# An antibody Fv against 5-carboxymethyl-2-hydroxymuconate isomerase

The surface covered by this antibody Fv was a largely helical patch, with adjoining loops, on 5-carboxymethyl-2-hydroxymuconate isomerase from Gammaproteobacteria. All structures and binding effects described here were predicted by computation, and none was measured in an experiment.

Target sequence: MPHCIIEYSATITESLPVEQLMHAVYKGANQSELFAAADIKVRACAYDEFYLPGAEHVFIHVNLKILSGRDLSQRKVLSDSVSNQLERLGIENAAITVEVTKIEKESYVKKITSVA

Starting design: VH: EVQLQQSGPELVKPGASVKISCKASGYTITKSYMNWMKQSPEKSLEWIGEIKTSKGEVTDNQKFKAKATLTVDKSSSTAYMQLKSLTSEDSAVYYCARLVSGYWGQGTSVTVSS VL: DIVLTQSPASLAVSLGQRATISCRASESLSGDIGGDIQWYQQKPGQPPKVLIYAASLLYSGVPARFSGSGSGTDFSLNIHPVEEDDIAMYFCQQLDYYPFTFGGGTKLEIK

Modelled complex:
């Protein structure tokens, strides 16, 4: 069950709606073909305070939390697919980073409270 | 201000080639993709292909693979599309665009007169 | 290739009323949930202008009277209330699967 967590410079939303940022991450995760589309969960947290000493003025960092069991090649395909979708947004002077974090499958619980 | 400036109209003969330019201005080079579209007078828009500007990697519509060649010159911030072996069916307005960002060039009219 | 079928091809609507344009995909987009549909407005002599991205999200600077909806194979653009400035051609495009195909277009007129 992928949890896609976006941390980003708050000033990005002056030119890019956060919904477009979240959709790009969703699309990258979906195009990796590792997950059912309905299982992909995306959320974003803006940072007002940050320090970037290089030439980049803003950052976007994505942590893709996925259940254990995928190998390094699959995880690299996933991070590349998400990174490519973020690149399509054309955000100027941005430091874009994507990581994949393993969730321990044996201690993970999912419950759905809605029955239709 | 982001702008995509395309080269001017082309009037060409059948069998010729044309090279359309698309100069990006008003921003620093962080672009990763440039897309090209064809719009015929009686037809809807068609996607020709895209080029990843950082590496020059092209993904094209198979329909246009033999017709169009996409390139980029990063030093001049200019993307190019070459159309070859032109016929009257190639007469159209051609656009470059950053599809996801929503920036489109003004269009380049190509007229192939027999 | 994904074929996008727009309907109607032409639409005449009174000022202040609702215009609805349909875009139907030949295959489900994004695995039956969501879909990366962009909607465009094009006036004569101009390039297309993006109105809606990701099927339902309003592009920056676009009036709130434009809205998009749909998922899977069925998508729509809604304009309410219709204004004189809305006279144009409207296109949908899918960005989920190569090649990134367009709908055939819908002409909106004021009656």
């Amino acid at each position: 069950m992928p949890h896609c967590i976006i941390e980003y410079s708050a000033t990005i939303t002056e030119s890019l709606p956060v919904e477009q940022l979240m959709h790009a991450v969703y699309k990258g995760a979906n195009q990796s073909e590792l997950f059912a589309a309905a299982d992909i969960k995306v959320r974003a947290c803006a940072y007002d305070e940050f320090y970037l000493p290089g030439a980049e003025h803003v950052f976007i960092h994505v942590n893709l939390k996925i259940l254990s069991g995928r190998d390094l090649s699959q995880r690299k395909v996933l991070s590349d697919s998400v990174s490519n979708q973020l690149e399509r947004l054309g955000i100027e002077n941005a430091a874009i980073t994507v990581e994949v974090t393993k969730i321990e499958k044996e201690s993970y619980v999912k419950k759905i409270t809605s029955v239709a | 201000e982001v702008q995509l400036q395309q080269s001017g109209p082309e009037l060409v003969k059948p069998g010729a080639s044309v090279k359309i330019s698309c100069k990006a201005s008003g921003y620093t080079i962080t672009k990763s993709y440039m897309n090209w579209m064809k719009q015929s007078p009686e037809k809807s828009l068609e996607w020709i292909g895209e080029i990843k500007t950082s590496k020059g990697e092209v993904t094209d519509n198979q329909k246009f693979k033999a017709k169009a060649t996409l390139t980029v010159d990063k030093s001049s911030s200019t993307a190019y599309m070459q159309l070859k072996s032109l016929t009257s069916e190639d007469s159209a307005v051609y656009y470059c665009a950053r599809l996801v960002s929503g920036y489109w060039g003004q269009g380049t009219s190509v007229t192939v007169s027999s | 290739d994904i074929v996008l079928t727009q309907s109607p091809a032409s639409l005449a609507v009174s000022l202040g009323q609702r215009a609805t344009i349909s875009c139907r995909a030949s295959e489900s987009l994004s695995g039956d949930i969501g879909g990366d549909i962009q909607w465009y407005q094009q006036k004569p002599g101009q390039p297309p202008k993006v109105l809606i991205y990701a099927a339902s999200l309003l592009y920056s600077g676009v009036p709130a009277r434009f809205s998009g909806s749909g998922s899977g194979t069925d998508f729509s653009l809604n304009i309410h209330p219709v204004e004189e400035d809305d006279i144009a051609m409207y296109f949908c495009q899918q960005l989920d699967y190569y090649p990134f195909t367009f709908g055939g277009g819908t002409k909106l007129e004021i009656k």

Residues are numbered sequentially along each chain, not by an antibody numbering scheme. Binder residues are labelled heavy-chain or light-chain. Each mutant was made from the best design so far, initially the starting design.

## The residues around target R88

The first mutant combined heavy-chain G26I and Y33H with light-chain Y53D and L95F. Heavy-chain G26 had no lasting contact, while Y33 lay against target R88. Light-chain Y53 rested on target Q20, and the backbone of L95 hydrogen-bonded to target K27. With these mutations, the Fv was predicted to bind far worse. No reliable complex emerged, and no single mutation could be blamed.

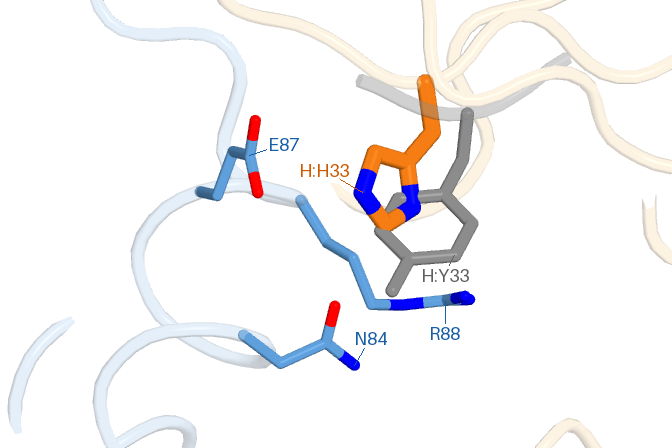
Heavy-chain Y33H beside target N84, E87 and R88, with the old side chain gray, the new one orange and target residues blue. These views use one predicted model apiece and draw its polar contacts as dashes; the text goes by what most predictions agree on, which may be fewer bonds.

Heavy-chain S32R was tried with light-chain S30H, D96N and Y98F. Heavy-chain S32 had grazed target E87 and R88. Light-chain S30 and D96 had only marginal contacts, whereas Y98 hydrogen-bonded to target R88. This mutant was a far worse predicted binder than the best design so far, and its placement was uncertain. Losing the tyrosine hydroxyl and bringing an arginine near target R88 were both plausible costs.

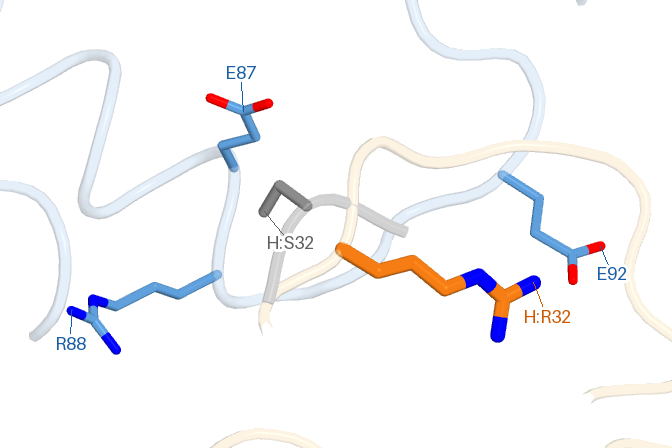
Heavy-chain S32R near target E87, R88 and E92, with the mutant laid onto the earlier design's pose.

Heavy-chain Y33A, made alone, removed the CDR-H1 ring that lay against target R88. The computed consequence was a large loss of binding, with no dependable pose. An aromatic face suits arginine's flat, charged end, and alanine probably left it unsupported.

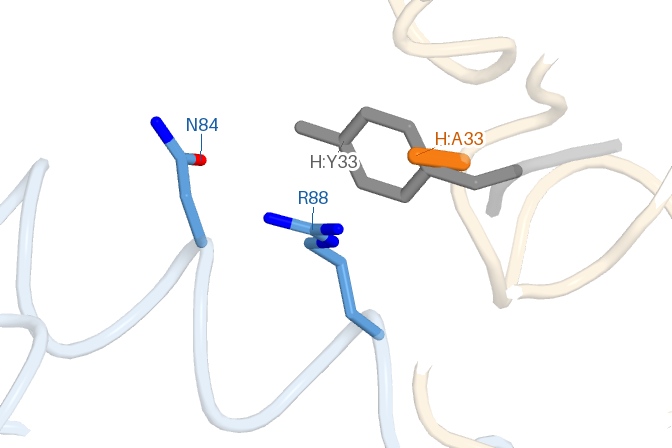
Heavy-chain Y33A near target N84 and R88.

Light-chain F100V shortened a CDR-L3 residue that only brushed target R88. The mutant was predicted to bind far worse and could not be placed reliably. So slight a contact did not explain this. The ring may have supported the surrounding loops or the pairing of the chains.

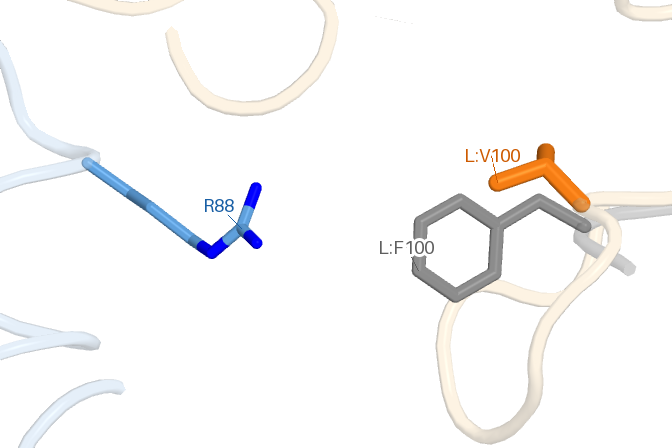
Light-chain F100V near target R88.

## The flanks of the interface

Heavy-chain T30Y, S32Y and K52Y were combined with light-chain Y53S. Heavy-chain T30 made no persistent contact, S32 skimmed target E87 and R88, and K52 had a hydrogen bond to target N84 and a salt bridge to E87. Light-chain Y53 lay on target Q20. Modelled binding fell steeply, and no trustworthy pose remained. Crowding and the lost charge pair may both have contributed.

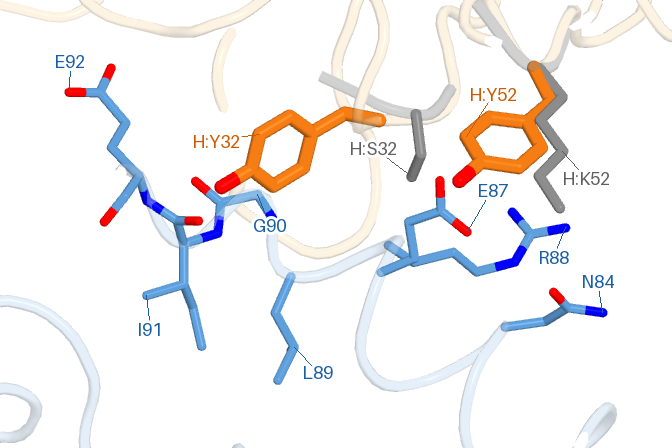
Heavy-chain K52Y and S32Y near target N84 and E87 through E92, with the mutant laid onto the earlier design's pose.

Heavy-chain T30V replaced a hydroxyl with a methyl group on a residue that stood clear of the target. With valine there, the Fv was expected to bind about equally well, and the mutation was not kept. Valine also stayed clear, which probably explained the indifference.

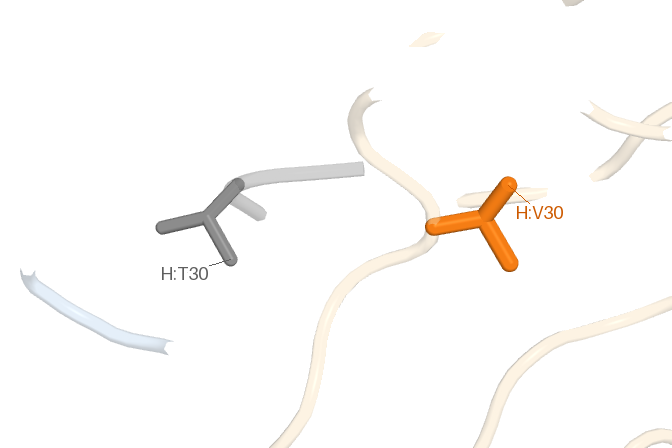
Heavy-chain T30V, with the old binder laid onto the new pose and no target residue close enough to draw.

Heavy-chain K52N accompanied light-chain D32S, I33G and L57K. Heavy-chain K52 had bonded to target N84 and E87. Light-chain D32 lacked a stable contact, I33 rested on target A38, and L57 on target E19. The result was a worse predicted binder than the best design so far.

Heavy-chain N52 kept only a hydrogen bond to target E87. Light-chain G33 merely grazed target Y26 and A37, while S32 and K57 held nothing. Elsewhere, light-chain D36 gained a hydrogen bond to target H23, but heavy-chain V100 left target R88 and S101 lost its bond to the target L89 backbone. These scattered losses apparently outweighed the gain.

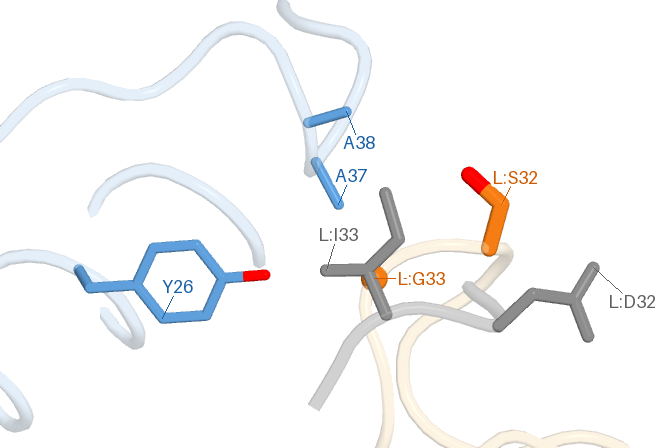
Light-chain I33G and D32S near target Y26, A37 and A38.

Heavy-chain K52N recurred with light-chain L29T, L57I and F100Y. Besides the lysine's bonds to target N84 and E87, this involved light-chain L57 on target E19, F100 at the fringe of target R88, and L29, which had no regular partner. The predicted effect was a large loss, without a credible pose. Disturbing light-chain F100 may have added to the cost of removing the charge, but neither was isolated.

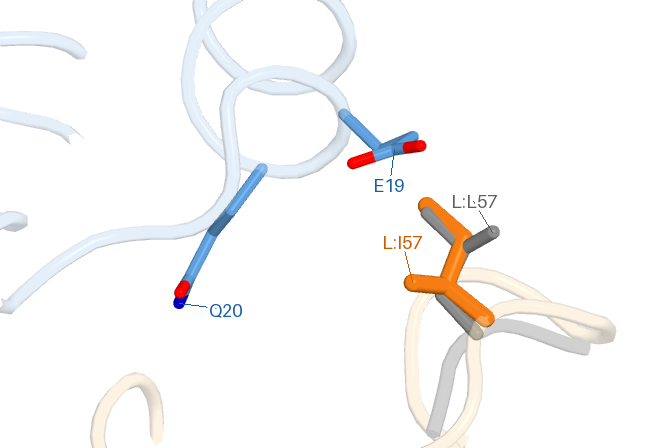
Light-chain L57I near target E19 and Q20.

Heavy-chain Y27N and V100T were joined by light-chain Y53Q and L95F. Heavy-chain Y27 had lain against target E92, and V100 against target R88 and L89, with a backbone hydrogen bond to Q20. Light-chain Y53 contacted target Q20, and the L95 backbone bonded to target K27. This mutant was predicted to bind worse.

Heavy-chain N27 lost target E92, and T100 kept its packing but lost the bond to target Q20. Light-chain Q53 stayed against target Q20 and added a hydrogen bond, while F95 retained the backbone bond. The added bond seemingly did not repay the heavy-chain losses.

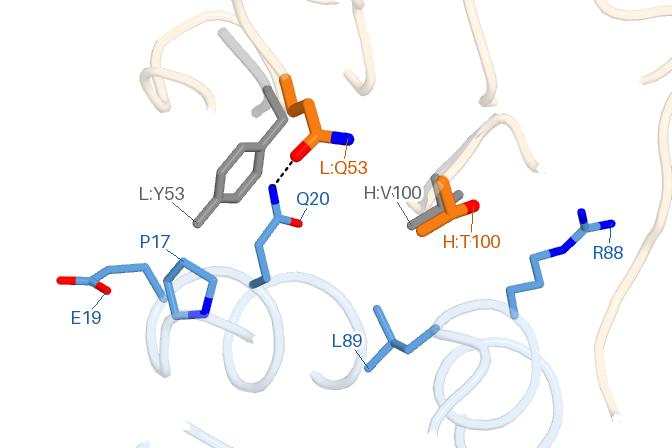
Heavy-chain V100T and light-chain Y53Q among target P17, E19, Q20, R88 and L89.

## The helix bearing target N84 and E87

Heavy-chain K52L, alone, put a hydrocarbon side chain in place of the lysine bonded to target N84 and E87. Computed binding moved downward. Leucine made no lasting contact, presumably because it could offer neither a charge nor a hydrogen bond.

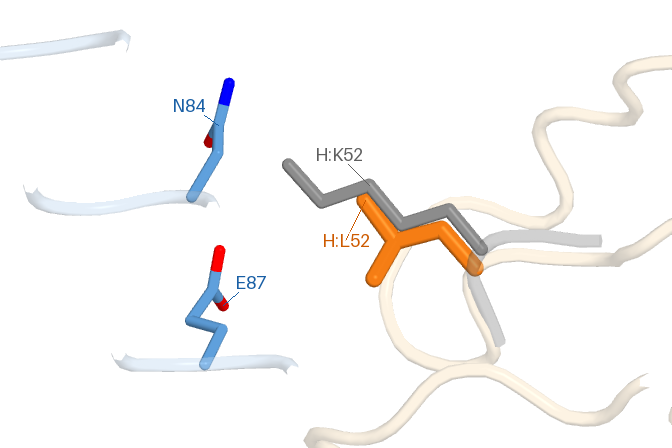
Heavy-chain K52L near target N84 and E87.

Heavy-chain Y33L exchanged the ring against target R88 for a branched, nonpolar side chain. With this mutation, the Fv was expected to bind far worse, and its pose was unreliable. Taken with the alanine mutant, this suggested that hydrophobicity was not enough and that tyrosine's flat ring or hydroxyl mattered.

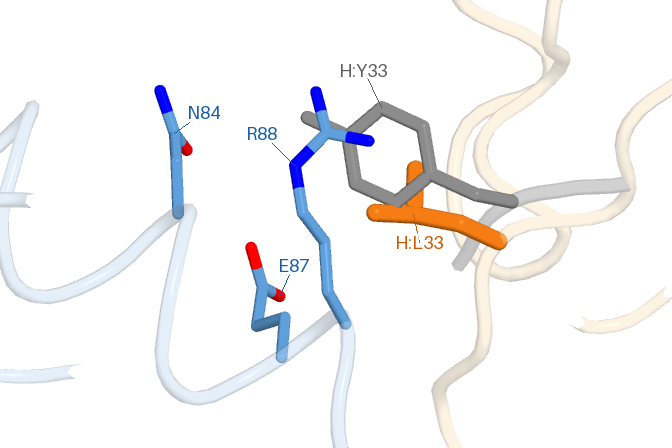
Heavy-chain Y33L near target N84, E87 and R88.

Heavy-chain K52R lengthened the basic residue bonded to target N84 and E87. This mutant was a better predicted binder and became the best design so far. Arginine preserved the hydrogen bond and salt bridge and also lay against target E87. Its broad guanidinium group probably fitted the glutamate better while supplying the charge that leucine, asparagine and tyrosine lacked. Subsequent mutants were built on this design, whose neighbouring contacts had also shifted.

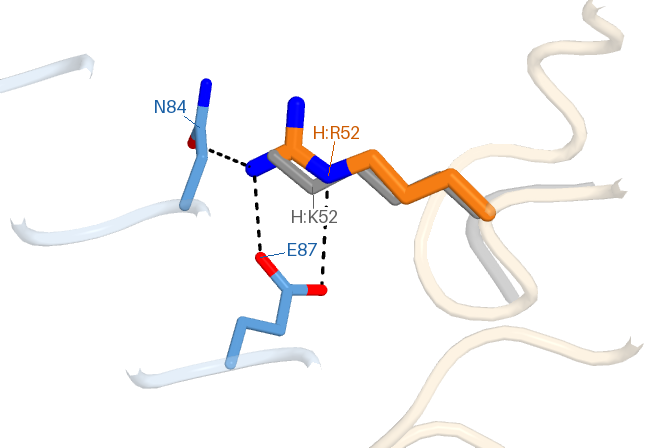
Heavy-chain K52R near target N84 and E87.

Heavy-chain Y33M and S101G were combined with light-chain D32E and Y53M. Heavy-chain Y33 now covered target E87 and R88, and S101 hydrogen-bonded to the target L89 backbone. Light-chain D32 bonded through its backbone to target Y26, while Y53 lay on target Q20 and bonded to its backbone. The modelled consequence was a large loss of binding.

Heavy-chain M33 contacted only target R88, and G101 lost its bond. Heavy-chain V100 gained packing against target L89 but lost its bond to Q20. Light-chain E32 just grazed target A37, and M53 stayed on target Q20 without a hydrogen bond. The remaining packing apparently could not replace the polar contacts.

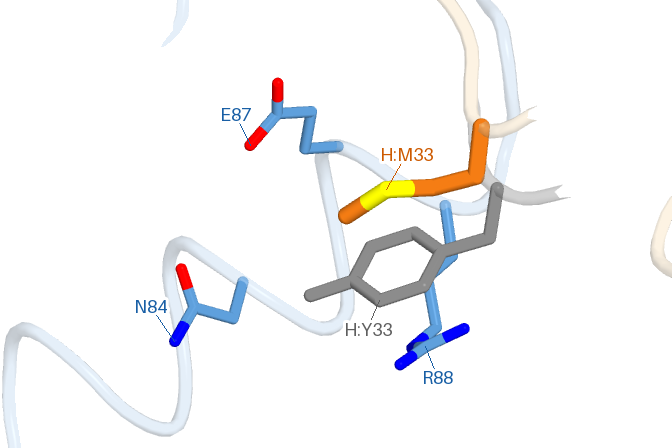
Heavy-chain Y33M near target N84, E87 and R88.

Another mutant carried heavy-chain T28S, Y33D, S54T and R98K. T28 had hydrogen-bonded to target E92 through backbone and side chain, Y33 had covered target E87 and R88, S54 had bonded to target E87, and R98 to the target L89 backbone. The mutant was predicted to bind far worse, with no convincing pose. Losing the ring was a likely cause, as aspartate brought a negative charge near target E87, but the other mutations could have contributed.

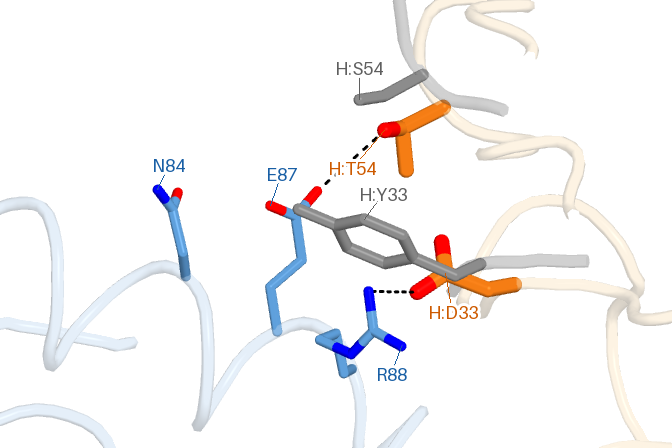
Heavy-chain Y33D and S54T near target N84, E87 and R88.

## Target K27 and the stretch from E87 to E92

Heavy-chain S32L and E50F were tried with light-chain L57F and L95R. Heavy-chain S32 had lightly touched target E87, R88 and G90, and E50 had formed a salt bridge with target R88. Light-chain L57 rested on target E19, and the L95 backbone bonded to target K27. Predicted binding dropped sharply, and the complex could not be modelled with confidence. Removing the counter-charge to target R88 and adding a positive charge near K27 were possible reasons.

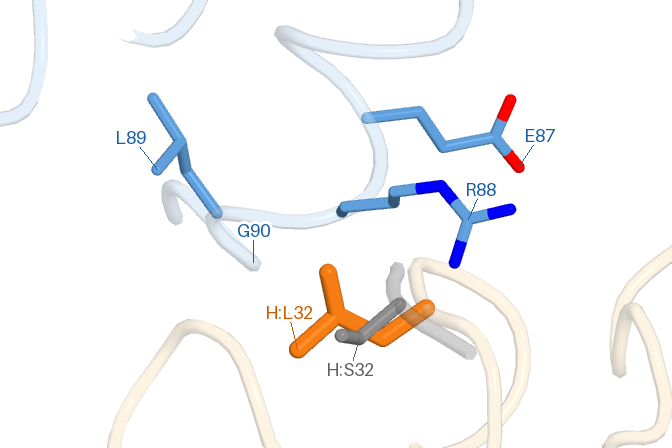
Heavy-chain S32L near target E87, R88, L89 and G90, with the mutant laid onto the earlier design's pose.

Light-chain L95W, alone, enlarged the residue whose backbone bonded to target K27. With tryptophan there, the Fv was expected to bind worse. The bond survived and the ring added packing against target K27, so the contacts did not explain the decline. The extra bulk may have strained its surroundings.

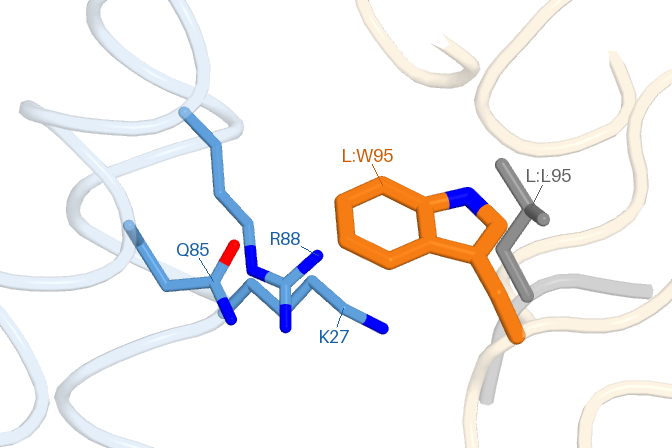
Light-chain L95W near target K27, Q85 and R88.

Heavy-chain K31N and S54R were combined with light-chain D32G and Y59F. Heavy-chain K31 had only brushed target E87 and G90 through E92, while S54 hydrogen-bonded to target E87. The light-chain D32 backbone bonded to target Y26, and Y59 had no consistent contact. This mutant was a better predicted binder than the best design so far and replaced it.

Heavy-chain N31 lay against target E92 and hydrogen-bonded to it, and R54 formed a salt bridge with target E87. Light-chain G32 lost the bond to target Y26, while F59 grazed target Q20. Closer engagement of the glutamates was a plausible explanation, although no mutation was tested alone.

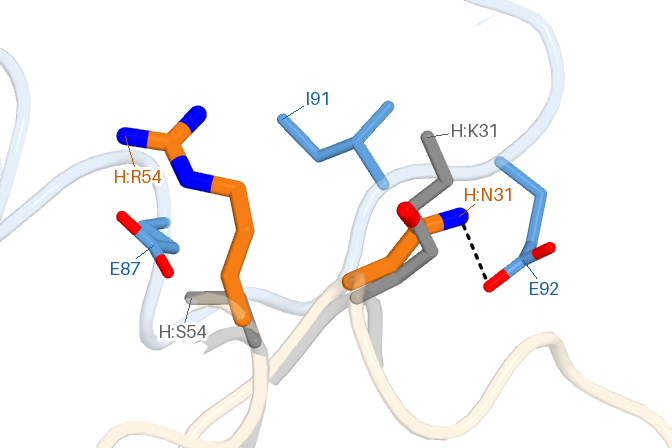
Heavy-chain K31N and S54R near target E87, I91 and E92.

## The whole interface

The best design overall carried heavy-chain K31N, K52R and S54R with light-chain D32G and Y59F. It was predicted to bind far better than the starting design, and its interface was modelled with confidence.

Final design: VH: EVQLQQSGPELVKPGASVKISCKASGYTITNSYMNWMKQSPEKSLEWIGEIRTRKGEVTDNQKFKAKATLTVDKSSSTAYMQLKSLTSEDSAVYYCARLVSGYWGQGTSVTVSS VL: DIVLTQSPASLAVSLGQRATISCRASESLSGGIGGDIQWYQQKPGQPPKVLIYAASLLFSGVPARFSGSGSGTDFSLNIHPVEEDDIAMYFCQQLDYYPFTFGGGTKLEIK

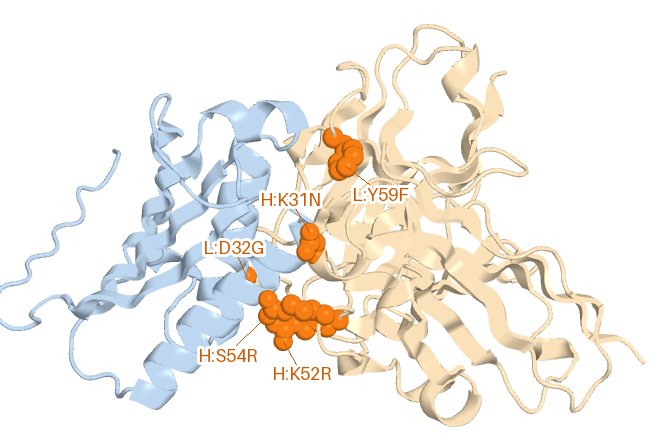
The final complex, with the target pale blue, the binder pale orange and side chains that differ from the start shown as orange spheres.

## What this target wants from a binder

The predictions favored positive charge facing target E87, with arginine preferred to lysine at heavy-chain position 52. Heavy-chain R54 beside it, and N31 as a hydrogen-bonding partner for target E92, were supported only as part of a combination. Heavy-chain Y27 and T28 completed the hold on target E92.

Around target R88, the favored design retained the ring of heavy-chain Y33, the negative charge of heavy-chain E50 and the hydroxyl of light-chain Y98. Heavy-chain R98 and S101 bonded to the target L89 backbone, and nonpolar V100 lay against target R88. On the other helix, light-chain D36 paired with target K27 and Y53 covered target Q20. Of these residues, only heavy-chain Y33 was tested alone.

The predictions argued against replacing heavy-chain Y33, removing the charge at heavy-chain position 52, shrinking light-chain F100 or putting tryptophan at light-chain position 95. Those last cases showed that a residue with little target contact could still matter, and that an added contact did not guarantee better predicted binding.